# A helical minibinder against a Clostridium DUF4180 protein

The binder covered a mostly helical surface of a DUF4180 domain-containing protein from Clostridium, with a hydrophobic centre and a polar rim rich in arginine and lysine. The starting design laid two helices across it.

Target sequence: MKYNVVEKLNKKYLEFNGASNEQIKSEQDSLDIISSCWESDVYNVLLHEEILSDDFFNLRTKLAGMILQKFINYRIKMVIVLNNEDRVNDRFREMMLESNKGKALGVFMDKSEAENWLLDIK

Starting binder, 67 residues: NEDLEEELEELIEFFIEMLNDLNQMMEEYEEDSGDEEDLEEFRDLFRFLVIFFAFMFIEIVEEIRNQ

The two are predicted to dock like this:
Amino acid sequence: MKYNVVEKLNKKYLEFNGASNEQIKSEQDSLDIISSCWESDVYNVLLHEEILSDDFFNLRTKLAGMILQKFINYRIKMVIVLNNEDRVNDRFREMMLESNKGKALGVFMDKSEAENWLLDIK
Amino acid sequence: NEDLEEELEELIEFFIEMLNDLNQMMEEYEEDSGDEEDLEEFRDLFRFLVIFFAFMFIEIVEEIRNQ
């Protein structure tokens, strides 16, 4: 899966934006992201909505939970940038609000806001 | 109904297995780590993961009830 190393205010993150037309559809696919972190020695990750499957946003599949657990175990901080608020249901949106208060997972509509959260910029 | 009970049982088993894995991960980290700040950060992430799974549980129950 292709990624870019992005630097902002002397901090780095990996950006996955779907340029390769690949998606994360399984827990196994998340290993590609982990390998990219090891290759680049960067552990802040920004995921655009396009690389996440419908199953990821469907909490019933458990895919989001399995991936989050794996990233926490590997000390990877993750932020997601949504193109459309309607991509997620009300339950997921409630979870997003709680998640954004922490440091493990952020979900935002605005890329600049996502970057600031991911890199602790304020 | 029987379909709802089966889905809830599977969800409960998944949740229990996940909690056991997280507890084991936590124990292994505590045994190997002498850095108190790292341990507190990991505990905060663990608490968040438990909360995240609670949202998953509620969502599955609501989807089943609405079918």
């Amino acid at each position: 899966m292709k990624y870019n190393v992005v630097e902002k205010l002397n901090k780095k993150y990996l950006e996955f934006n779907g340029a390769s037309n690949e998606q994360i559809k399984s827990e196994q696919d998340s290993l590609d992201i982990i390998s990219s972190c090891w290759e680049s020695d960067v552990y802040n990750v920004l995921l655009h909505e396009e690389i996440l499957s419908d199953d990821f946003f469907n909490l019933r599949t458990k895919l989001a939970g399995m991936i989050l657990q794996k990233f926490i175990n590997y000390r990877i901080k993750m932020v997601i940038v949504l193109n459309n608020e309607d991509r997620v249901n009300d339950r997921f949106r409630e979870m997003m609000l709680e998640s954004n208060k922490g440091k493990a997972l952020g979900v935002f509509m605005d890329k600049s806001e996502a970057e600031n959260w991911l890199l602790d910029i304020k | 109904n029987e379909d709802l009970e089966e889905e809830l049982e599977e969800l409960i088993e998944f949740f229990i297995e996940m909690l056991n894995d997280l507890n084991q991960m936590m124990e292994e980290y505590e045994e190997d780590s002498g850095d108190e700040e790292d341990l507190e950060e990991f505990r905060d992430l663990f608490r968040f993961l438990v909360i995240f799974f609670a949202f998953m549980f509620i969502e599955i129950v609501e989807e089943i009830r609405n079918q």

All structures and binding verdicts here came from computation rather than experiment. Target residues are labelled as such, and all others belong to the binder. The baseline is the best design so far, on which each trial was built and judged.

## Around the target's Arg91

Trial 1 combined Leu22Asp, Ile58Gly and Gln67Ile, and was predicted to be damaging. No reliable pose emerged. Ile58 had rested against target Arg91, whereas Leu22 had only grazed the target and Gln67 had no steady contact. Glycine removes packing and can loosen a helix, but the blame could not be assigned.

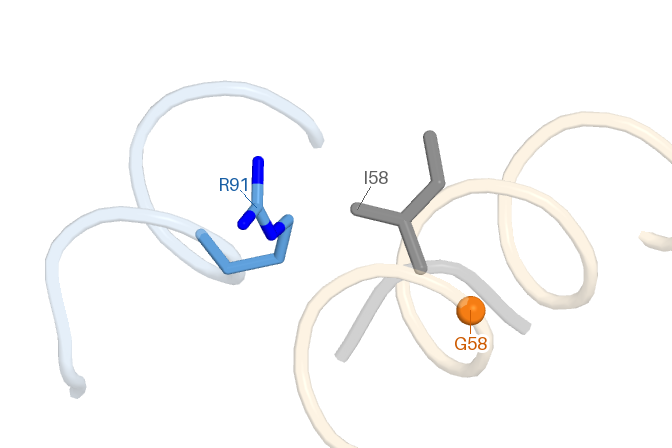
Ile58Gly beside target Arg91, with the variant laid onto the earlier pose (old side chain gray, new orange, target residues blue). Throughout, dashed lines are the polar contacts of just the one model drawn; the description keeps to bonds found in a majority of the models.

With Met25Leu, Phe55Ala and Ile58Leu, trial 2 was expected to be a stronger binder and became the baseline. Leu25 packed on target Ile72 instead of Asn73, to which Asp21 now hydrogen-bonded. Ala55 kept target Met95 but gave up Arg91, Glu94 and Glu98, while Leu58 held target Arg91. An aromatic ring may have been unnecessary among those charged side chains.

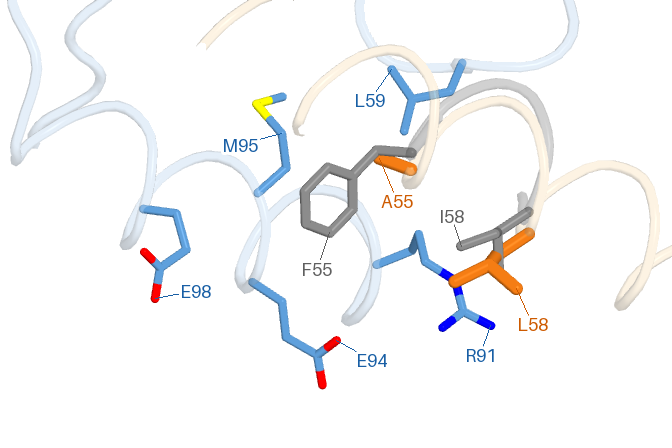
Phe55Ala and Ile58Leu with target Leu59, Arg91, Glu94, Met95 and Glu98.

Trial 3 brought Met18His, Asp21Gln, Glu59Gln and Glu63Asp, a set predicted to be advantageous and carried forward. His18 added a hydrogen bond to the backbone of target Gln69's helical neighbour Gly65, and Gln21 kept one to target Asn73. Gln59 still bonded to target Asn89 and now packed on target Arg60 and Arg91. Asp63 preserved the salt bridge to target Arg60. Polar groups plausibly suited this rim, though no swap was isolated.

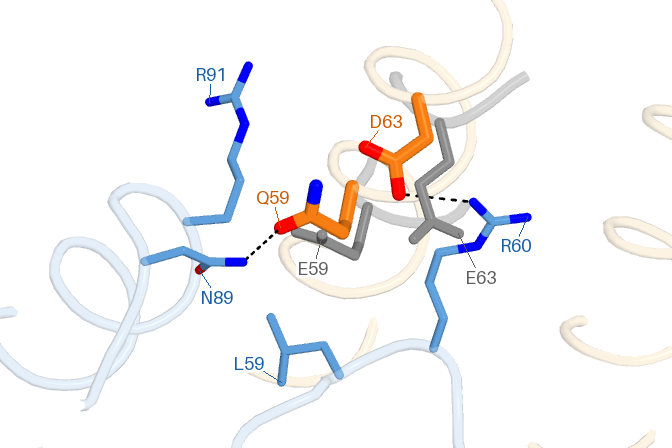
Glu59Gln and Glu63Asp with target Leu59, Arg60, Asn89 and Arg91.

Leu49Ile and Glu62Asp, in trial 4, gave an expected stronger binder and a new baseline. Position 49 had no steady contact before or after. The shorter Asp62 kept the salt bridge to target Arg91 and also packed against it, perhaps a snugger fit. Elsewhere, His18 bonded to target Gln69 and Glu41 paired with target Arg75.

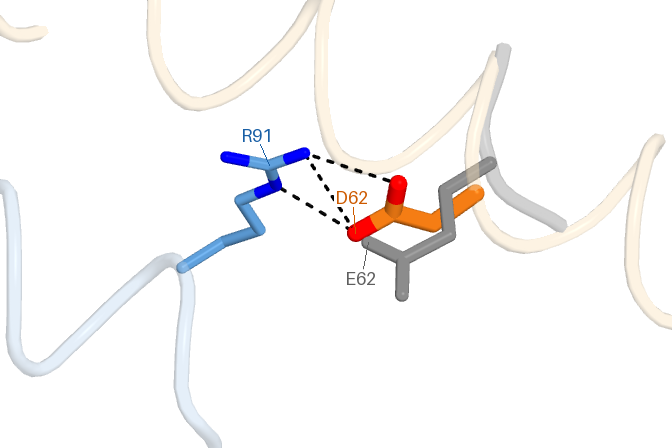
Glu62Asp beside target Arg91.

In trial 5, Glu7Ser and Arg47Gln were predicted to be severely damaging, and the pose became uncertain. Glu7 had formed a salt bridge with target Arg60, and Arg47 had held target Glu98 through both its charge and its backbone. Neutral replacements cannot form salt bridges, so either loss may have mattered.

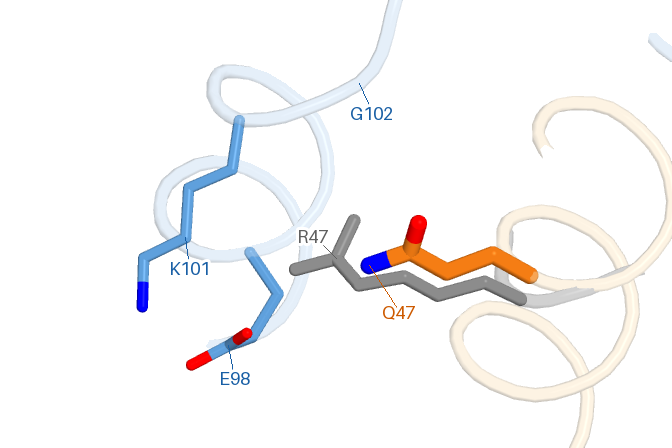
Arg47Gln with target Glu98, Lys101 and Gly102.

The lone swap of trial 6, Leu58Val, was expected to give a weaker binder. Valine still touched target Arg91, but Asp62 stopped packing there. Leucine's longer reach and greater preference for helices probably supported this corner better.

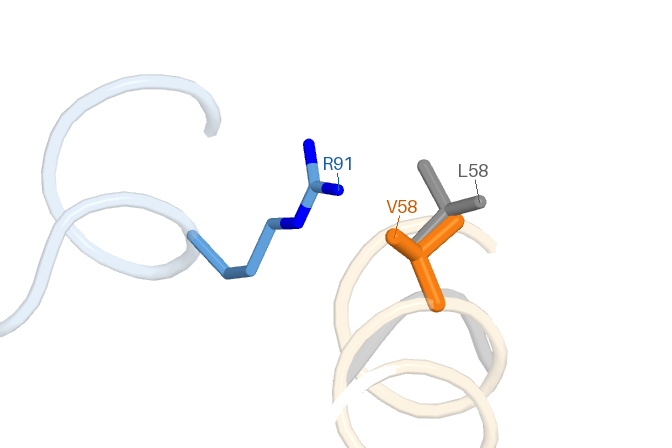
Leu58Val beside target Arg91.

## The target's central helix and neighbouring patch

Trial 7 joined Glu10His, Gln21Arg, Leu25Ala and Asp63Met, and was expected to be a far weaker binder. It could not be placed with confidence. Glu10 and Asp63 had formed salt bridges with target Lys62 and Arg60, Gln21 had bonded to target Gln69 and Asn73, and Leu25 had made only glancing contact. Removing acids and adding arginine probably suited this basic rim poorly.

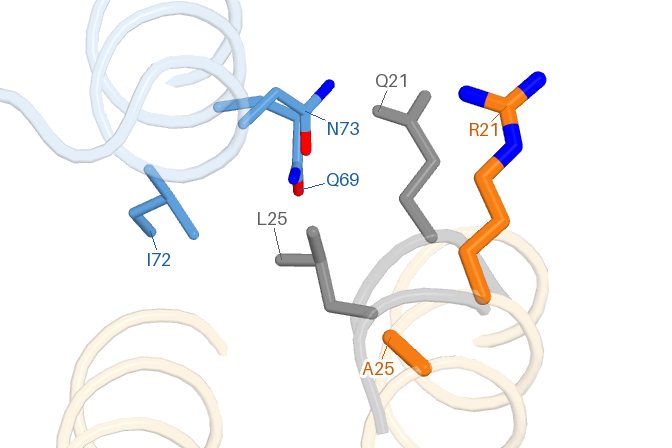
Gln21Arg and Leu25Ala, laid onto the earlier pose, with target Gln69, Ile72 and Asn73.

Phe14Leu, Glu41Arg and Leu45Ile together were predicted to be damaging in trial 8. Leu14 kept target Lys62 but lost Gly65 and Met66, while Ile45 retained target Ile72. Arg41 gained a hydrogen bond to that isoleucine's backbone, yet replaced a salt bridge with a like charge near target Arg75. Repulsion and thinner packing were both plausible costs.

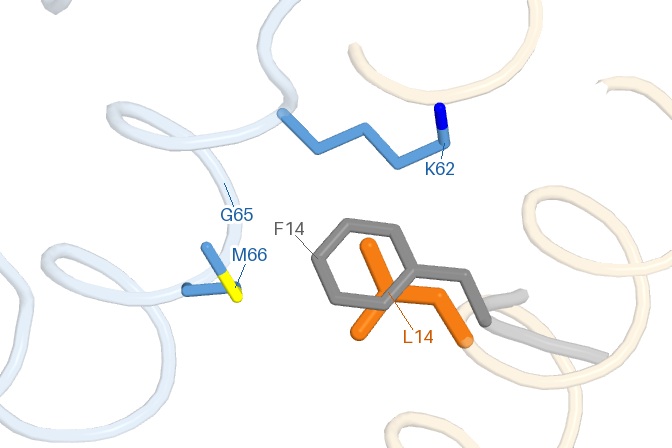
Phe14Leu with target Lys62, Gly65 and Met66.

Trial 9 paired Phe48Ala with Leu58Val, for an expected much weaker binder. Phe48 had spanned target Leu68, Ile72, Ser99, Ala104 and Leu105, whereas alanine only brushed Leu68 and Ala104. Val58 still touched target Arg91 and had cost less on its own, suggesting that removing the ring left an unfilled gap in this design.

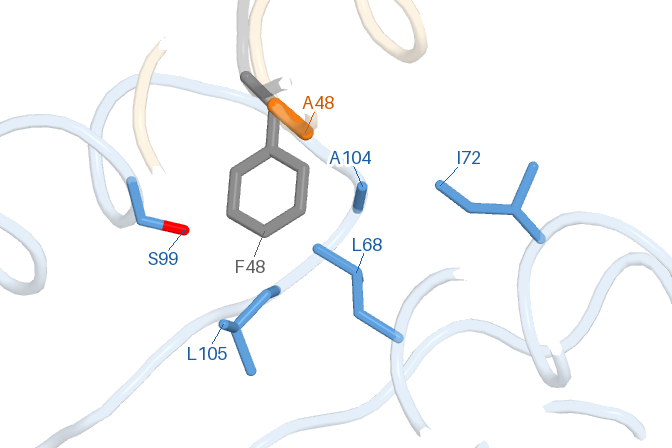
Phe48Ala with target Leu68, Ile72, Ser99, Ala104 and Leu105.

The swaps of trial 10, Phe14Met and Asp38Glu, were predicted to be advantageous, and both entered the baseline. Met14 covered target Lys62, Gly65 and Met66, as phenylalanine had and leucine had not, perhaps because its flexible chain reached far enough. Position 38 had no steady contact either way. Gln59 gained packing on target Leu59, but the contacts explained little of the gain.

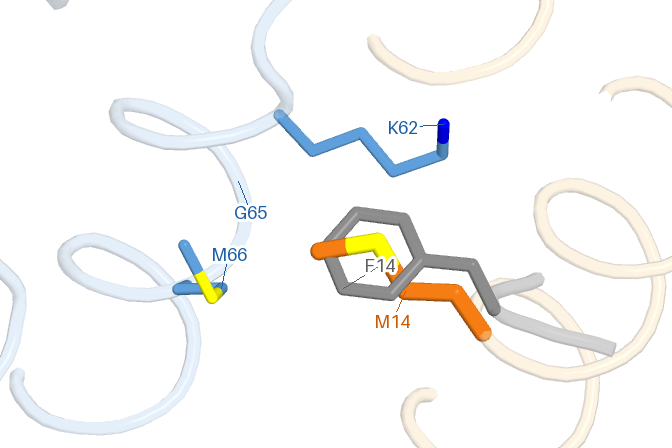
Phe14Met with target Lys62, Gly65 and Met66.

Phe52Val alone made trial 11 an expected stronger binder, and it was kept. The ring had touched target Leu59, Ala64, Gly65, Leu68 and Met95, while valine met only Met95. His18 also lost its bond to target Gly65. The contacts did not account for this result, although a smaller side chain may have relieved crowding.

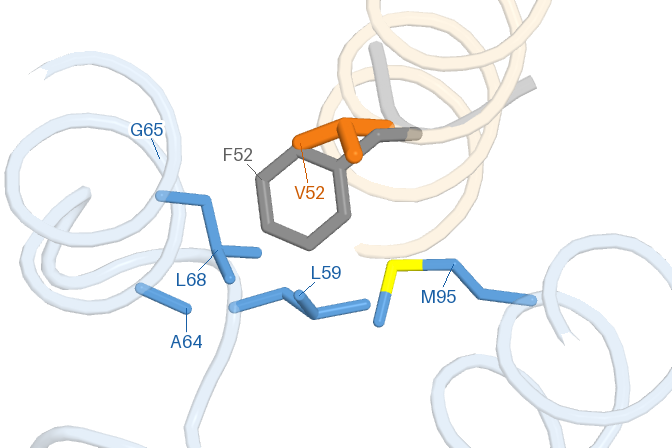
Phe52Val with target Leu59, Ala64, Gly65, Leu68 and Met95.

## The target's Gly102 loop

For trial 12, Asp44Gln and Leu45Ala were predicted to be heavily damaging. Asp44 had packed on target Gly102 and Lys103 and bonded to the latter's backbone, whereas glutamine merely skimmed the loop. Ala45 lost leucine's contact with target Ile72. Loosening adjacent contacts at once probably left this end poorly held.

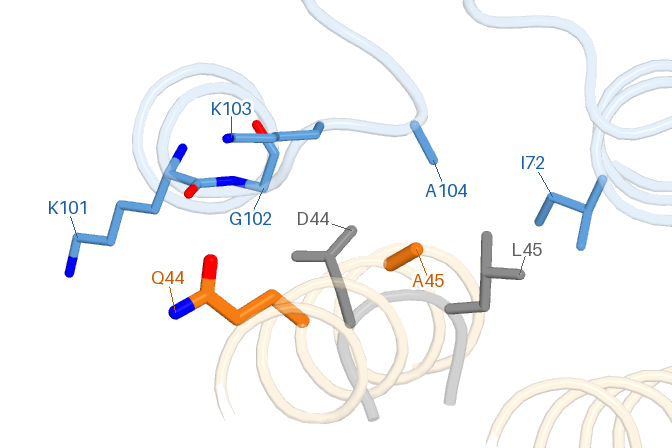
Asp44Gln and Leu45Ala with target Ile72 and the loop from Lys101 to Ala104.

Trial 13 combined Asp44Trp, Leu45Ala, Phe48Ala and Ile64Tyr, was predicted to be advantageous, and became the baseline. Trp44 lay on target Gly102 and Lys103 without the backbone bond. Ala45 now reached target Ile72, Ala48 packed on target Leu68, and Tyr64 only grazed target Arg60. Ile51 gained target Ser99, and Val52 gained target Leu68.

Both alanines had appeared in designs predicted to be much weaker, so context evidently mattered. Tryptophan's bulk may have compensated while the small residues let the helix settle closer, but no variant tested that separately.

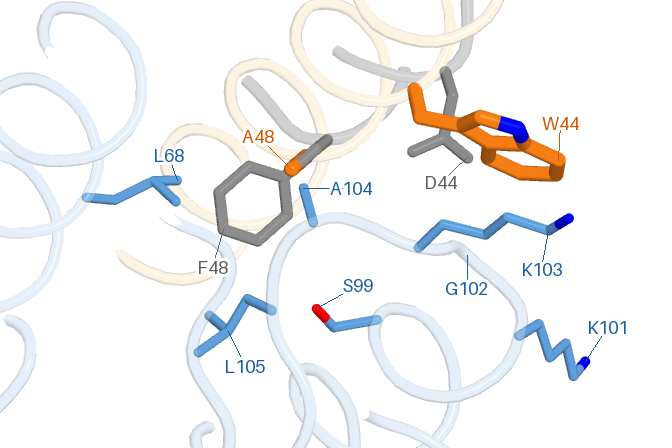
Phe48Ala and Asp44Trp with target Leu68, Ser99 and Lys101 through Leu105.

## Along the polar rim

His18Tyr and Phe42Asp left trial 14 an expected weaker binder. Tyr18 packed on target Met66 and Gln69 but lacked histidine's hydrogen bond to the latter. Asp42 formed a salt bridge with target Arg75, which phenylalanine had hardly reached, but Glu38 lost its own. The charge pairing was thus only traded, and the larger ring may have disturbed Leu11 and Met14, which both lost packing.

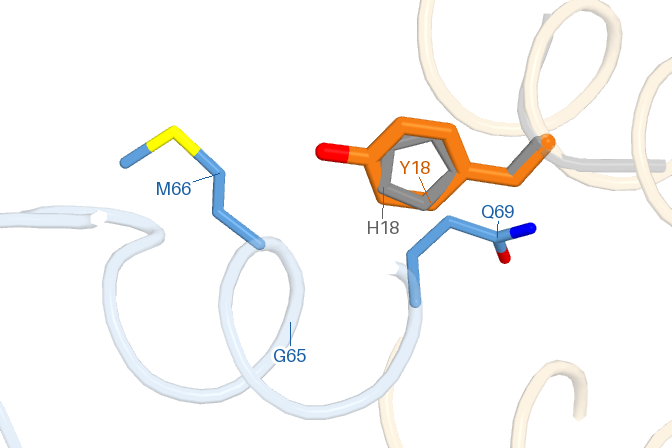
His18Tyr with target Gly65, Met66 and Gln69.

In trial 15, Leu25Ala, Glu41Met, Ala45Tyr and Asp62Met were predicted to be severely damaging. No dependable pose was found. Glu41 and Asp62 had paired with target Arg75 and Arg91, which methionine cannot do. Leu25 and Ala45 had both packed on target Ile72, where tyrosine may have been too large.

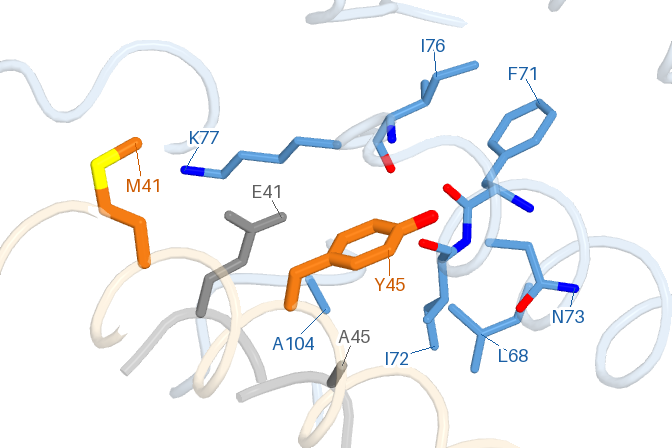
Ala45Tyr and Glu41Met, laid onto the earlier pose, with target residues including Leu68, Ile72, Asn73 and Ala104.

Trial 16, with Glu41Tyr, Ala45Phe, Gln59Glu and Ile60Tyr, was expected to be a far weaker binder. Its placement was also uncertain. The swaps removed the acid facing target Arg75 and put rings where Ala45 and Ile60 had met target Ile72 and Arg60. Glutamate at 59 had bonded to target Asn89 in earlier designs, so crowding or the lost salt bridge seemed likelier causes.

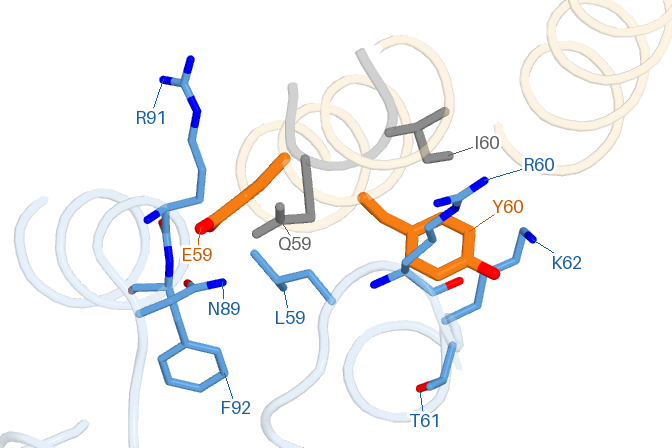
Gln59Glu and Ile60Tyr, laid onto the earlier pose, with target residues including Leu59, Arg60, Asn89 and Arg91.

## The whole interface

The best design came from trial 13 and also carried the swaps of trials 2, 3, 4, 10 and 11. It had a confidently modelled interface and was expected to be a far stronger binder than the start.

Final binder: NEDLEEELEELIEMFIEHLNQLNQLMEEYEEDSGDEEELEEFRWAFRAIVIVFAAMFLQIVDDYRNQ

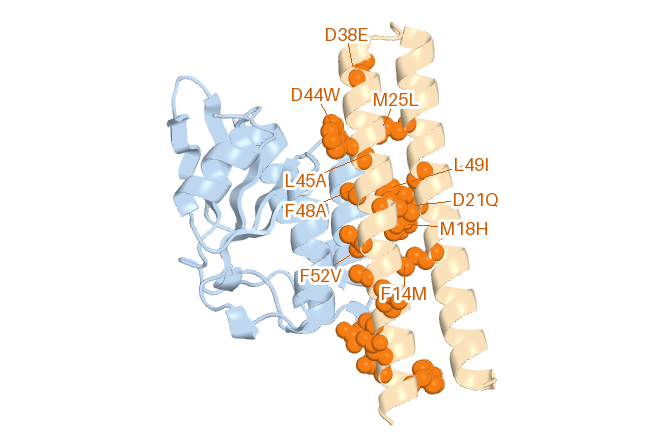
The final complex, with the target pale blue, the binder pale orange and side chains that differ from the start as orange spheres.

The predictions favored compact hydrophobic residues over the target's Leu59, Leu68, Ile72 and Met95: valine at binder position 52, alanine at 55, and alanines at 45 and 48 when accompanied by Trp44 on the target loop. Longer nonpolar side chains suited the flanks, with Met14 over target Gly65 and Met66, and Leu58 against target Arg91.

Around the rim, they favored complementary charges: Glu7 and Asp63 for target Arg60, Glu38 and Glu41 for target Arg75, Asp62 for target Arg91, and Arg47 for target Glu98. His18, Gln21 and Gln59 supplied hydrogen bonds to target Gln69, Asn73 and Asn89.

The predictions argued against valine at 58 and against shrinking 45 or 48 without nearby compensation. They also disfavored designs that removed rim charges, placed arginine beside target Arg75, or put an aromatic ring at 45, although those swaps were only tried in combination.